Designing an antibody Fv against a Salinicoccus thioesterase

The starting design is an antibody Fv set against helices and neighbouring loops of a Salinicoccus thioesterase.

Target: METIKTENGVVIEYPAGCGNAPRKFFLVEAVAAVLEKDGPFLEGAVTEEAQLPEIPGDIEKITMNSIITHGKDAAMECTLHFQSRASLEAGIFVTFKSAGKNVIRRVNIFRKAAE

Starting design: VH: QVQLVQSGAEVKKPGSSVKVSCKASGGDFSKFSMGWVRQAPGQGLEWVGSVRVKYNMANYARKFQGRVTITADKSSNIAYMELTSLRFEDTAVYYCARVEYRSRRDSDSYESIFIIVWGQGTTVTVSS VL: QSALTQPPSASGSPGQSVTISCTGTYNDGEDYDPVSWYQQHAGKVPKLMIFEDSKRPSGVPDRFSGSKSGNTASLTVSGLQAEDEADYYCSSSLDQGYGLVFGGGTKLTVL

Folding the sequences together gives this model.
């Protein structure tokens, strides 16, 4: 696992080798931009019809356990770690505008049900 | 107004490593993307890789993967390129560069990437 | 594996126009990579002349113009002057990445 920290203090853990996979690298950067509300980056990174998720303000760390890319499609398995409550596991599915362009057209999030 | 000043020339033996530094002045270094381009004697320009300074997130051309490490130190405004397991064919001038990345939501083109500022170059000679 | 192909040389007399081509490999046909052009005099650092196919940075004379049609970009130097003698490189982005690929360069000689 490699790590970065956003300007607002959130730690992002992600799989080693993503810097050698441009689309995976873009996804790590996009997660950081969402957490920081980096409007200029996001304006170029998503289409107008893409609905980005609302991110809780009490996230302390996100672990991107795996990142899978193929063509226009990507999937991320993530664990969200909060300051004072139980972690949340989520699957995040991304559809890009094209196979060769890092512009997100659609995001779907599926959360693991509480047991 | 951004200026890039690189470390001095290096003479290295095969199998050794070199670390070239690039100090930026002007602008907000934490928002820069810093690239590295090399040019062997009498040859063309060749991309090595870059780092997004804000998160120290690097990417490398396939040819250099496993031998190159590109980093940045926000506190000193210095970017670094380290190339290991040097060969004679690594003899070149190594340029640091400020890379502009422009993405547009409604564009039909890929992200526009170009070099707006070049460092003066650092000559690395690999000789026995 | 993508490559940008440039003629190895070009020439013209003072006052003439010369066009340098840059042909890249196809993407999937939905998108095209914007092209930039760099001038390098012998022993000097490269200088950006054209970006985003046809835009000139401040300080670059308007006798340098860029265009793109399909997968071929062109740099035209009109009103050739002796100081235009240099190597010229085209460049575009690598596939999905944040990196660049350069053409092999064109040596422009002013006769």
């Amino acid at each position: 696992m490699e790590t970065i920290k956003t300007e607002n203090g959130v730690v992002i853990e992600y799989p080693a080798g993503c810097g050698n996979a441009p689309r995976k690298f873009f996804l790590v950067e996009a997660v950081a931009a969402v957490l920081e509300k980096d409007g200029p980056f996001l304006e170029g990174a998503v289409t107008e019809e893409a609905q980005l998720p609302e991110i809780p303000g009490d996230i302390e760390k996100i672990t991107m356990n795996s990142i899978i890319t193929h063509g226009k499609d990507a999937a991320m398995e993530c664990t969200l770690h909060f300051q004072s409550r139980a972690s949340l596991e989520a699957g995040i599915f991304v559809t890009f505008k094209s196979a060769g362009k890092n512009v997100i057209r659609r995001v779907n999030i599926f959360r693991k049900a509480a047991e | 107004q951004v200026q890039l000043v690189q470390s001095g020339a290096e003479v290295k033996k095969p199998g050794s490593s070199v670390k070239v530094s690039c100090k930026a002045s002007g602008g907000d270094f934490s928002k820069f993307s810093m690239g590295w381009v090399r040019q062997a004697p009498g040859q063309g320009l060749e991309w090595v890789g870059s780092v997004r300074v804000k998160y120290n997130m690097a990417n490398y051309a396939r040819k250099f993967q496993g031998r190159v490490t590109i980093t940045a130190d926000k506190s000193s405004n210095i970017a670094y390129m380290e190339l290991t397991s040097l060969r004679f064919e690594d003899t070149a001038v190594y340029y640091c560069a400020r890379v502009e990345y422009r993405s547009r939501r409604d564009s039909d083109s890929y992200e526009s990437i170009f070099i707006i500022v070049w460092g003066q170059g650092t000559t690395v000679t690999v000789s026995s | 594996q993508s490559a940008l192909t440039q003629p190895p040389s070009a020439s013209g007399s003072p006052g003439q126009s010369v066009t340098i081509s840059c042909t890249g490999t196809y993407n999937d046909g939905e998108d095209y990579d914007p092209v930039s052009w760099y001038q390098q005099h012998a022993g000097k650092v490269p200088k950006l002349m054209i970006f985003e196919d046809s835009k000139r940075p401040s300080g670059v004379p308007d006798r340098f113009s860029g265009s793109k049609s399909g997968n071929t970009a062109s740099l035209t130097v009109s009103g050739l002057q002796a100081e235009d003698e240099a190597d010229y490189y085209c460049s575009s982005s690598l596939d999905q990445g944040y990196g660049l690929v350069f053409g092999g360069g064109t040596k422009l000689t002013v006769l």

H: and L: mark the binder's heavy and light chains, and unprefixed residues are the target's. Numbering is sequential along each chain. All structures and effects here are computed, not measured.

CDR-H2 lies across a helix, where H:R52 and H:K54 form salt bridges with E29 and E36. Beside them, H:Y55 and H:M57 cover I4, F25, V28 and A32. CDR-H3 reaches E43 through E48 and the K101 loop, while CDR-L3 meets R23, F25 and F26.

Round 1. On this prediction, H:R52Y would make binding much weaker. The CDR-H2 arginine pairs with E29, and the tyrosine variant cannot be placed reliably. Losing a positive charge opposite that glutamate is a likely cause.

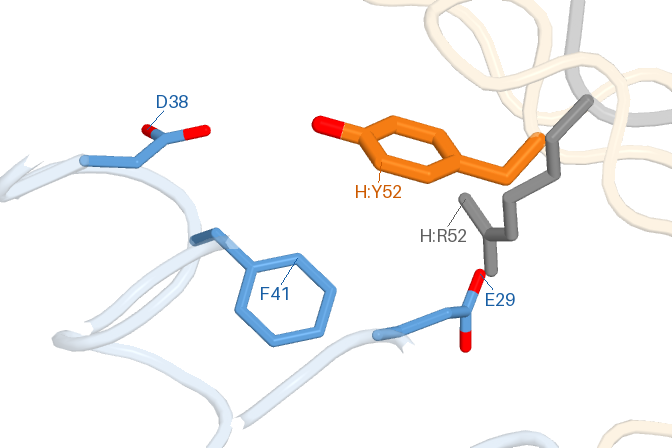
H:R52Y near E29, D38 and F41, with the old side chain gray, the new one orange and target residues blue. These views use one predicted model apiece and draw its polar contacts as dashes; the text goes by what most predictions agree on, which may be fewer bonds.

Round 2. Swapping in L:D28E is predicted to leave the Fv a weaker binder. This CDR-L1 aspartate has no consistent target contact, and the longer glutamate leaves the docking uncertain. The contacts do not explain the loss.

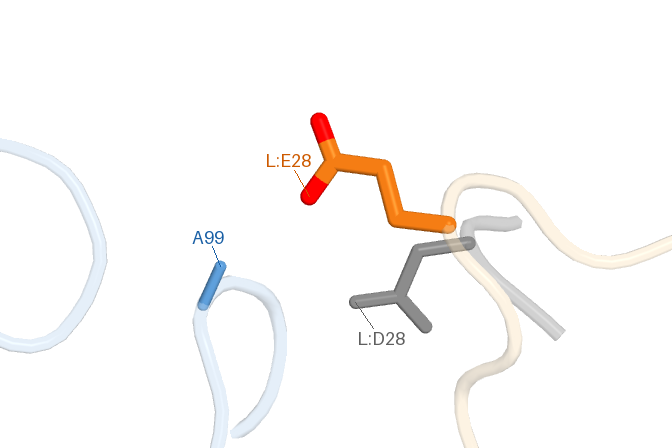
L:D28E near A99.

Round 3. For H:S109E, the computed verdict is detrimental. The CDR-H3 serine hydrogen-bonds to K101 through its backbone, and the variant has no dependable placement. Glutamate might seem to suit a nearby lysine, but perhaps the larger side chain disturbs the loop.

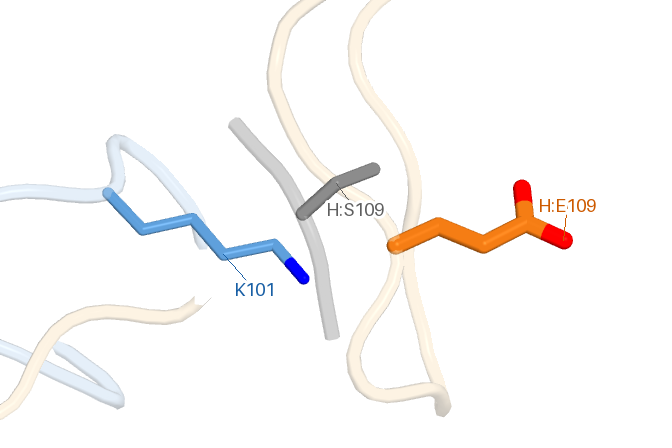
H:S109E near K101, with the variant laid onto the earlier pose.

Round 4. Taken on its own, H:R105I appears to disfavor binding in the model. This CDR-H3 arginine hydrogen-bonds to the backbone of E43 and V46 and lies against T47 and E48. The variant's position is uncertain, but isoleucine's side chain cannot donate those bonds, which probably matters.

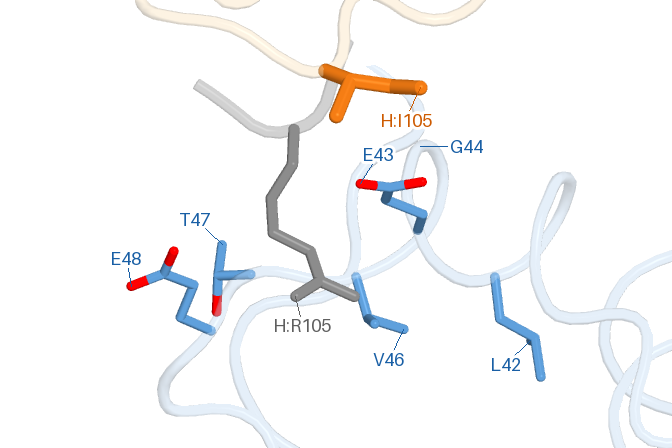
H:R105I beside L42, E43, G44, V46, T47 and E48, with the variant laid onto the earlier pose.

Round 5. I read H:Y55D as a large predicted loss for binding. The tyrosine covers I4 and A32 and hydrogen-bonds to E36. No trustworthy arrangement emerges with aspartate, which plausibly suffers both from lacking a ring and from bringing negative charge toward E36.

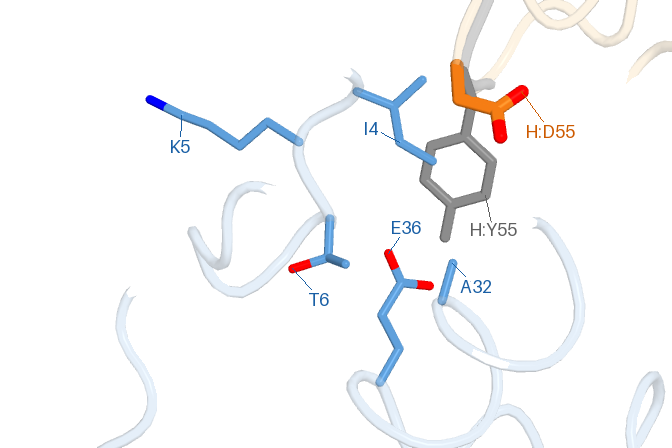
H:Y55D near I4, K5, T6, A32 and E36, with the variant laid onto the earlier pose.

Round 6. On this prediction, H:R52T would weaken binding. Threonine is too short and lacks the charge to replace the E29 salt bridge, and the docking is again unresolved. With both a large and a small neutral residue faring worse, charge looks important here.

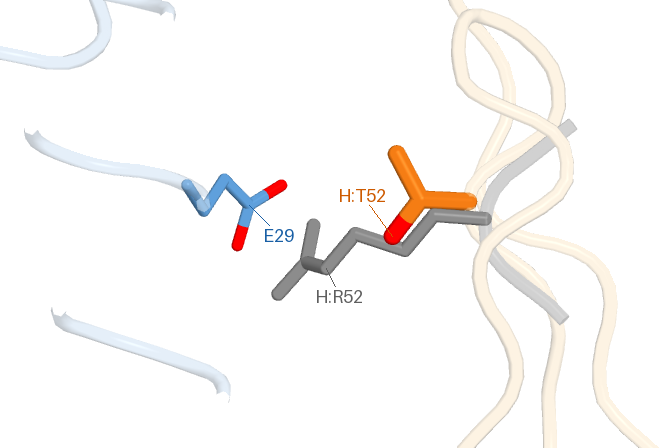
H:R52T near E29.

Round 7. Swapping in H:Y55H is expected to leave binding about as good. Histidine keeps the I4 contact and E36 hydrogen bond, gives up A32 and adds a bond to E29. Meanwhile H:R52 and L:Y98 lose their polar links to E29, and L:Q96 gains a backbone bond with G100. These changes may offset one another, and the starting design remains the running best.

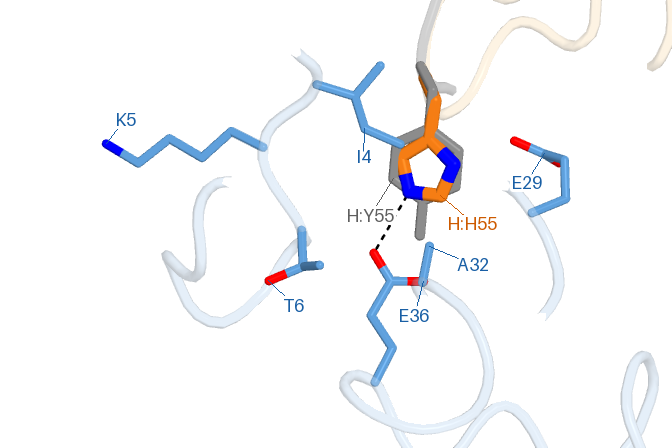
H:Y55H among I4, K5, T6, E29, A32 and E36.

Round 8. For H:K54E, the computed verdict is strongly detrimental. The lysine touches E7 and pairs with E36, whereas the variant finds no convincing position. Reversing the charge probably turns attraction into repulsion.

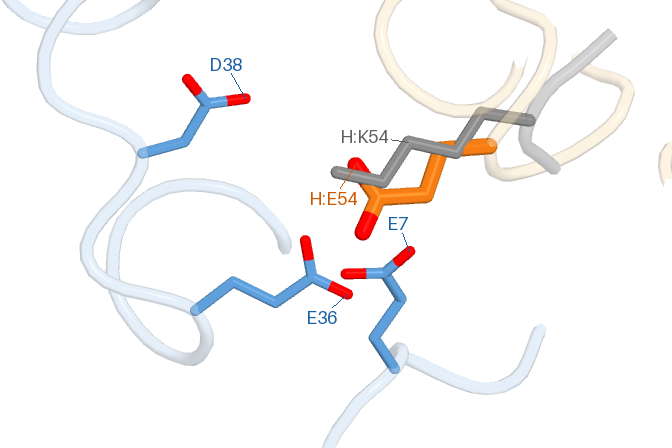
H:K54E near E7, E36 and D38.

Round 9. Taken on its own, H:S103R appears to favor binding in the model. The CDR-H3 serine touches only G44, while arginine also reaches F26 and A45. The added coverage seems to outweigh a lost hydrogen bond between L:D31 and S98. This becomes the running best.

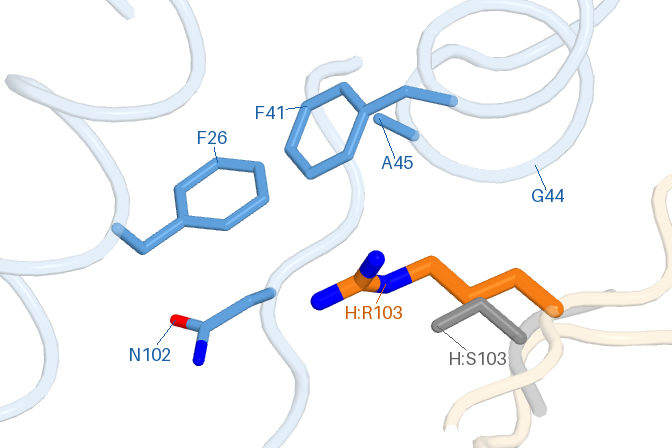
H:S103R among F26, F41, G44, A45 and N102.

Round 10. I read L:E30Q as a predicted non-event for binding. In the running best, this CDR-L1 glutamate rests against S98. Glutamine touches G100 instead, and H:S109 gains a hydrogen bond to K97. The charge seems dispensable, and the mutation is not kept.

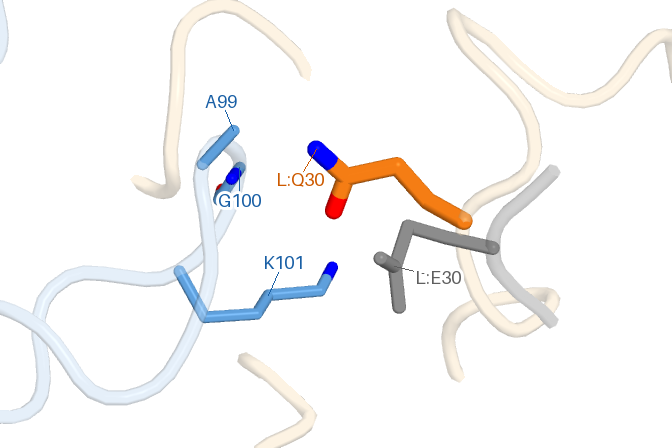
L:E30Q near A99, G100 and K101, with the old binder laid onto the new pose.

Round 11. On this prediction, H:A58W would make binding about the same. The CDR-H2 alanine only grazes G19 and F25. Tryptophan settles against G19 and N20, and H:R103 picks up F41. Extra contact brings no clear benefit, so alanine stays.

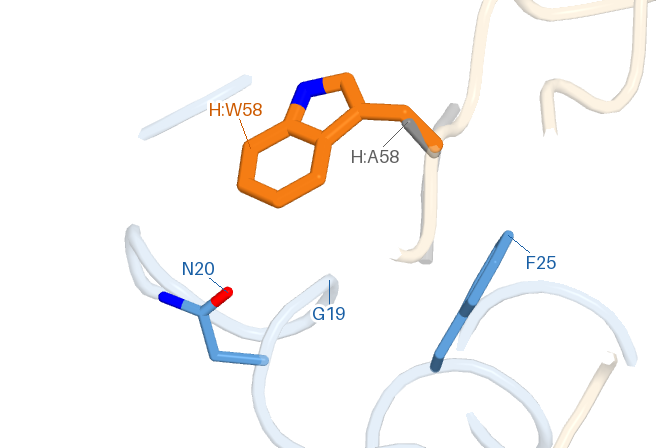
H:A58W near G19, N20 and F25.

Round 12. Swapping in H:E111D is predicted to leave the Fv a stronger binder. The CDR-H3 glutamate just brushes N102, but aspartate forms a salt bridge with K101, suggesting that the shorter side chain places the charge better. L:D31 and L:Q96 gain contacts with K101 and P22, respectively, while H:K54 loses a salt bridge to E7 and H:N59 leaves F25. The mutation joins the running best.

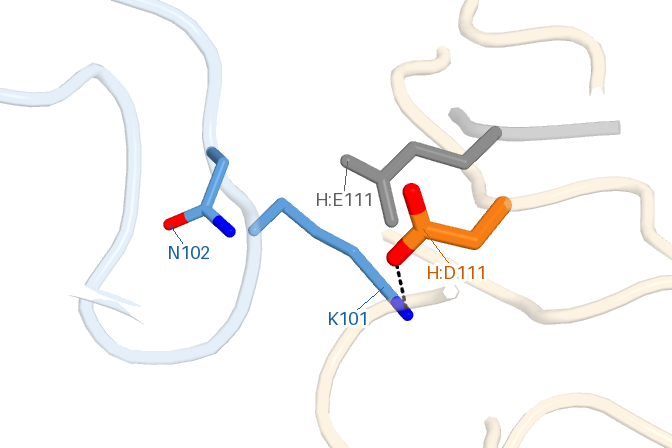
H:E111D near K101 and N102.

Round 13. For L:Q96L, the computed verdict is detrimental. The CDR-L3 glutamine touches P22 and hydrogen-bonds to N102. Leucine touches P22, R23, G100 and N102, but can bond to N102 only through its backbone. Although H:K54 regains its E7 bridge, H:D111 loses K101 and H:D106 loses a backbone bond to K97. The broader contact apparently cannot replace these polar links, so glutamine stays.

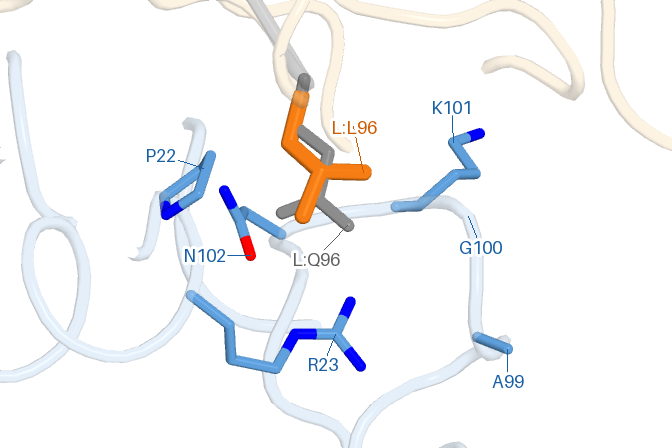
L:Q96L among P22, R23, A99, G100, K101 and N102.

Round 14. Taken on its own, H:N59Y appears to favor binding in the model. The CDR-H2 asparagine hydrogen-bonds to the backbone of G19. Tyrosine instead lies against G19, P22 and F25, a largely nonpolar patch that should suit an aromatic ring. H:R105 also gains contact with V103 and a backbone bond to K97. The mutation is carried forward.

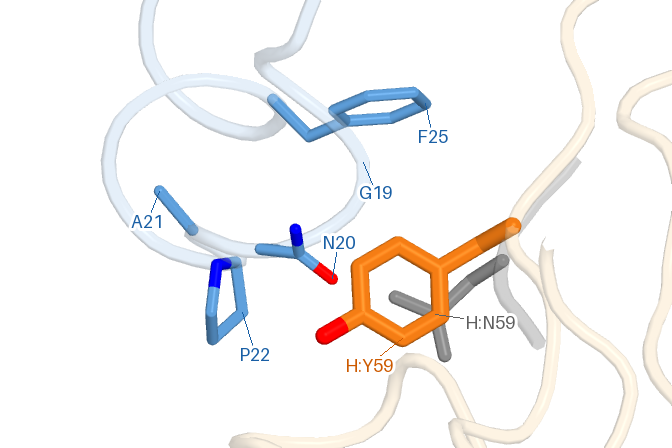
H:N59Y beside G19, N20, A21, P22 and F25.

Round 15. I read H:R105D as a predicted loss for binding. Here the arginine bonds to the E43 and V46 backbone and to K97, touches G44 and V103, and pairs with E48. Aspartate holds no lasting target contact, though H:R52 gains some contact with E29. As with isoleucine, losing a long, positive hydrogen-bond donor is the likely cause, and arginine stays.

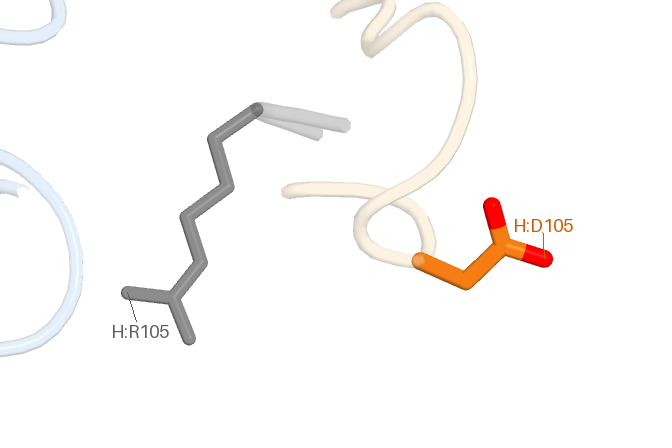
H:R105D, with the old binder laid onto the new pose and no target residue close enough to draw.

The overall best design carries H:S103R, H:E111D and H:N59Y. It is predicted to bind far better than the start, with a confidently modelled interface.

Final design: VH: QVQLVQSGAEVKKPGSSVKVSCKASGGDFSKFSMGWVRQAPGQGLEWVGSVRVKYNMAYYARKFQGRVTITADKSSNIAYMELTSLRFEDTAVYYCARVEYRRRRDSDSYDSIFIIVWGQGTTVTVSS VL: QSALTQPPSASGSPGQSVTISCTGTYNDGEDYDPVSWYQQHAGKVPKLMIFEDSKRPSGVPDRFSGSKSGNTASLTVSGLQAEDEADYYCSSSLDQGYGLVFGGGTKLTVL

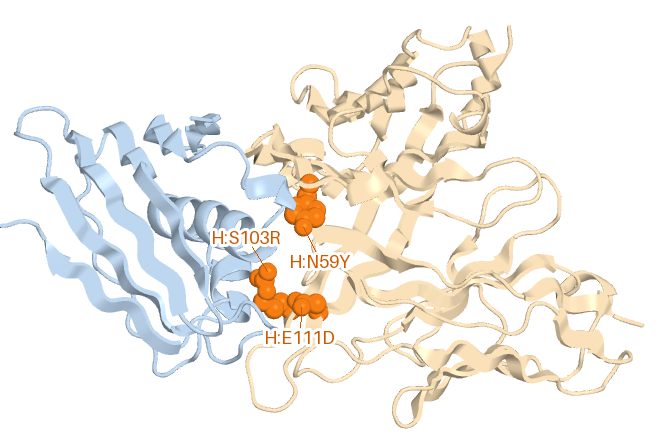
The final complex, with the target pale blue, the binder pale orange and the changed side chains as orange spheres.

For this target, the predictions favor long, positive side chains facing its acidic surface: H:R52 at E29, H:K54 at E36 and D38, and H:R105 at E48 and the nearby backbone. They favor rings at H:55, where tyrosine or histidine meets I4 and bonds to E36, and at H:59, where tyrosine covers P22 and F25. Arginine at H:103 supplies the reach to F26. Along the K101 loop, they prefer a short acid at H:111 and polar glutamine at L:96. H:M57 and L:Y98 also cover the nonpolar patch around F25, but neither is varied here.

The predictions argue against acids at H:54, H:55, H:105 and H:109, neutral replacements for the arginines at H:52 and H:105, leucine at L:96 and glutamate at L:28. Extra bulk at H:58 and removing the charge at L:30 offer no clear computed gain.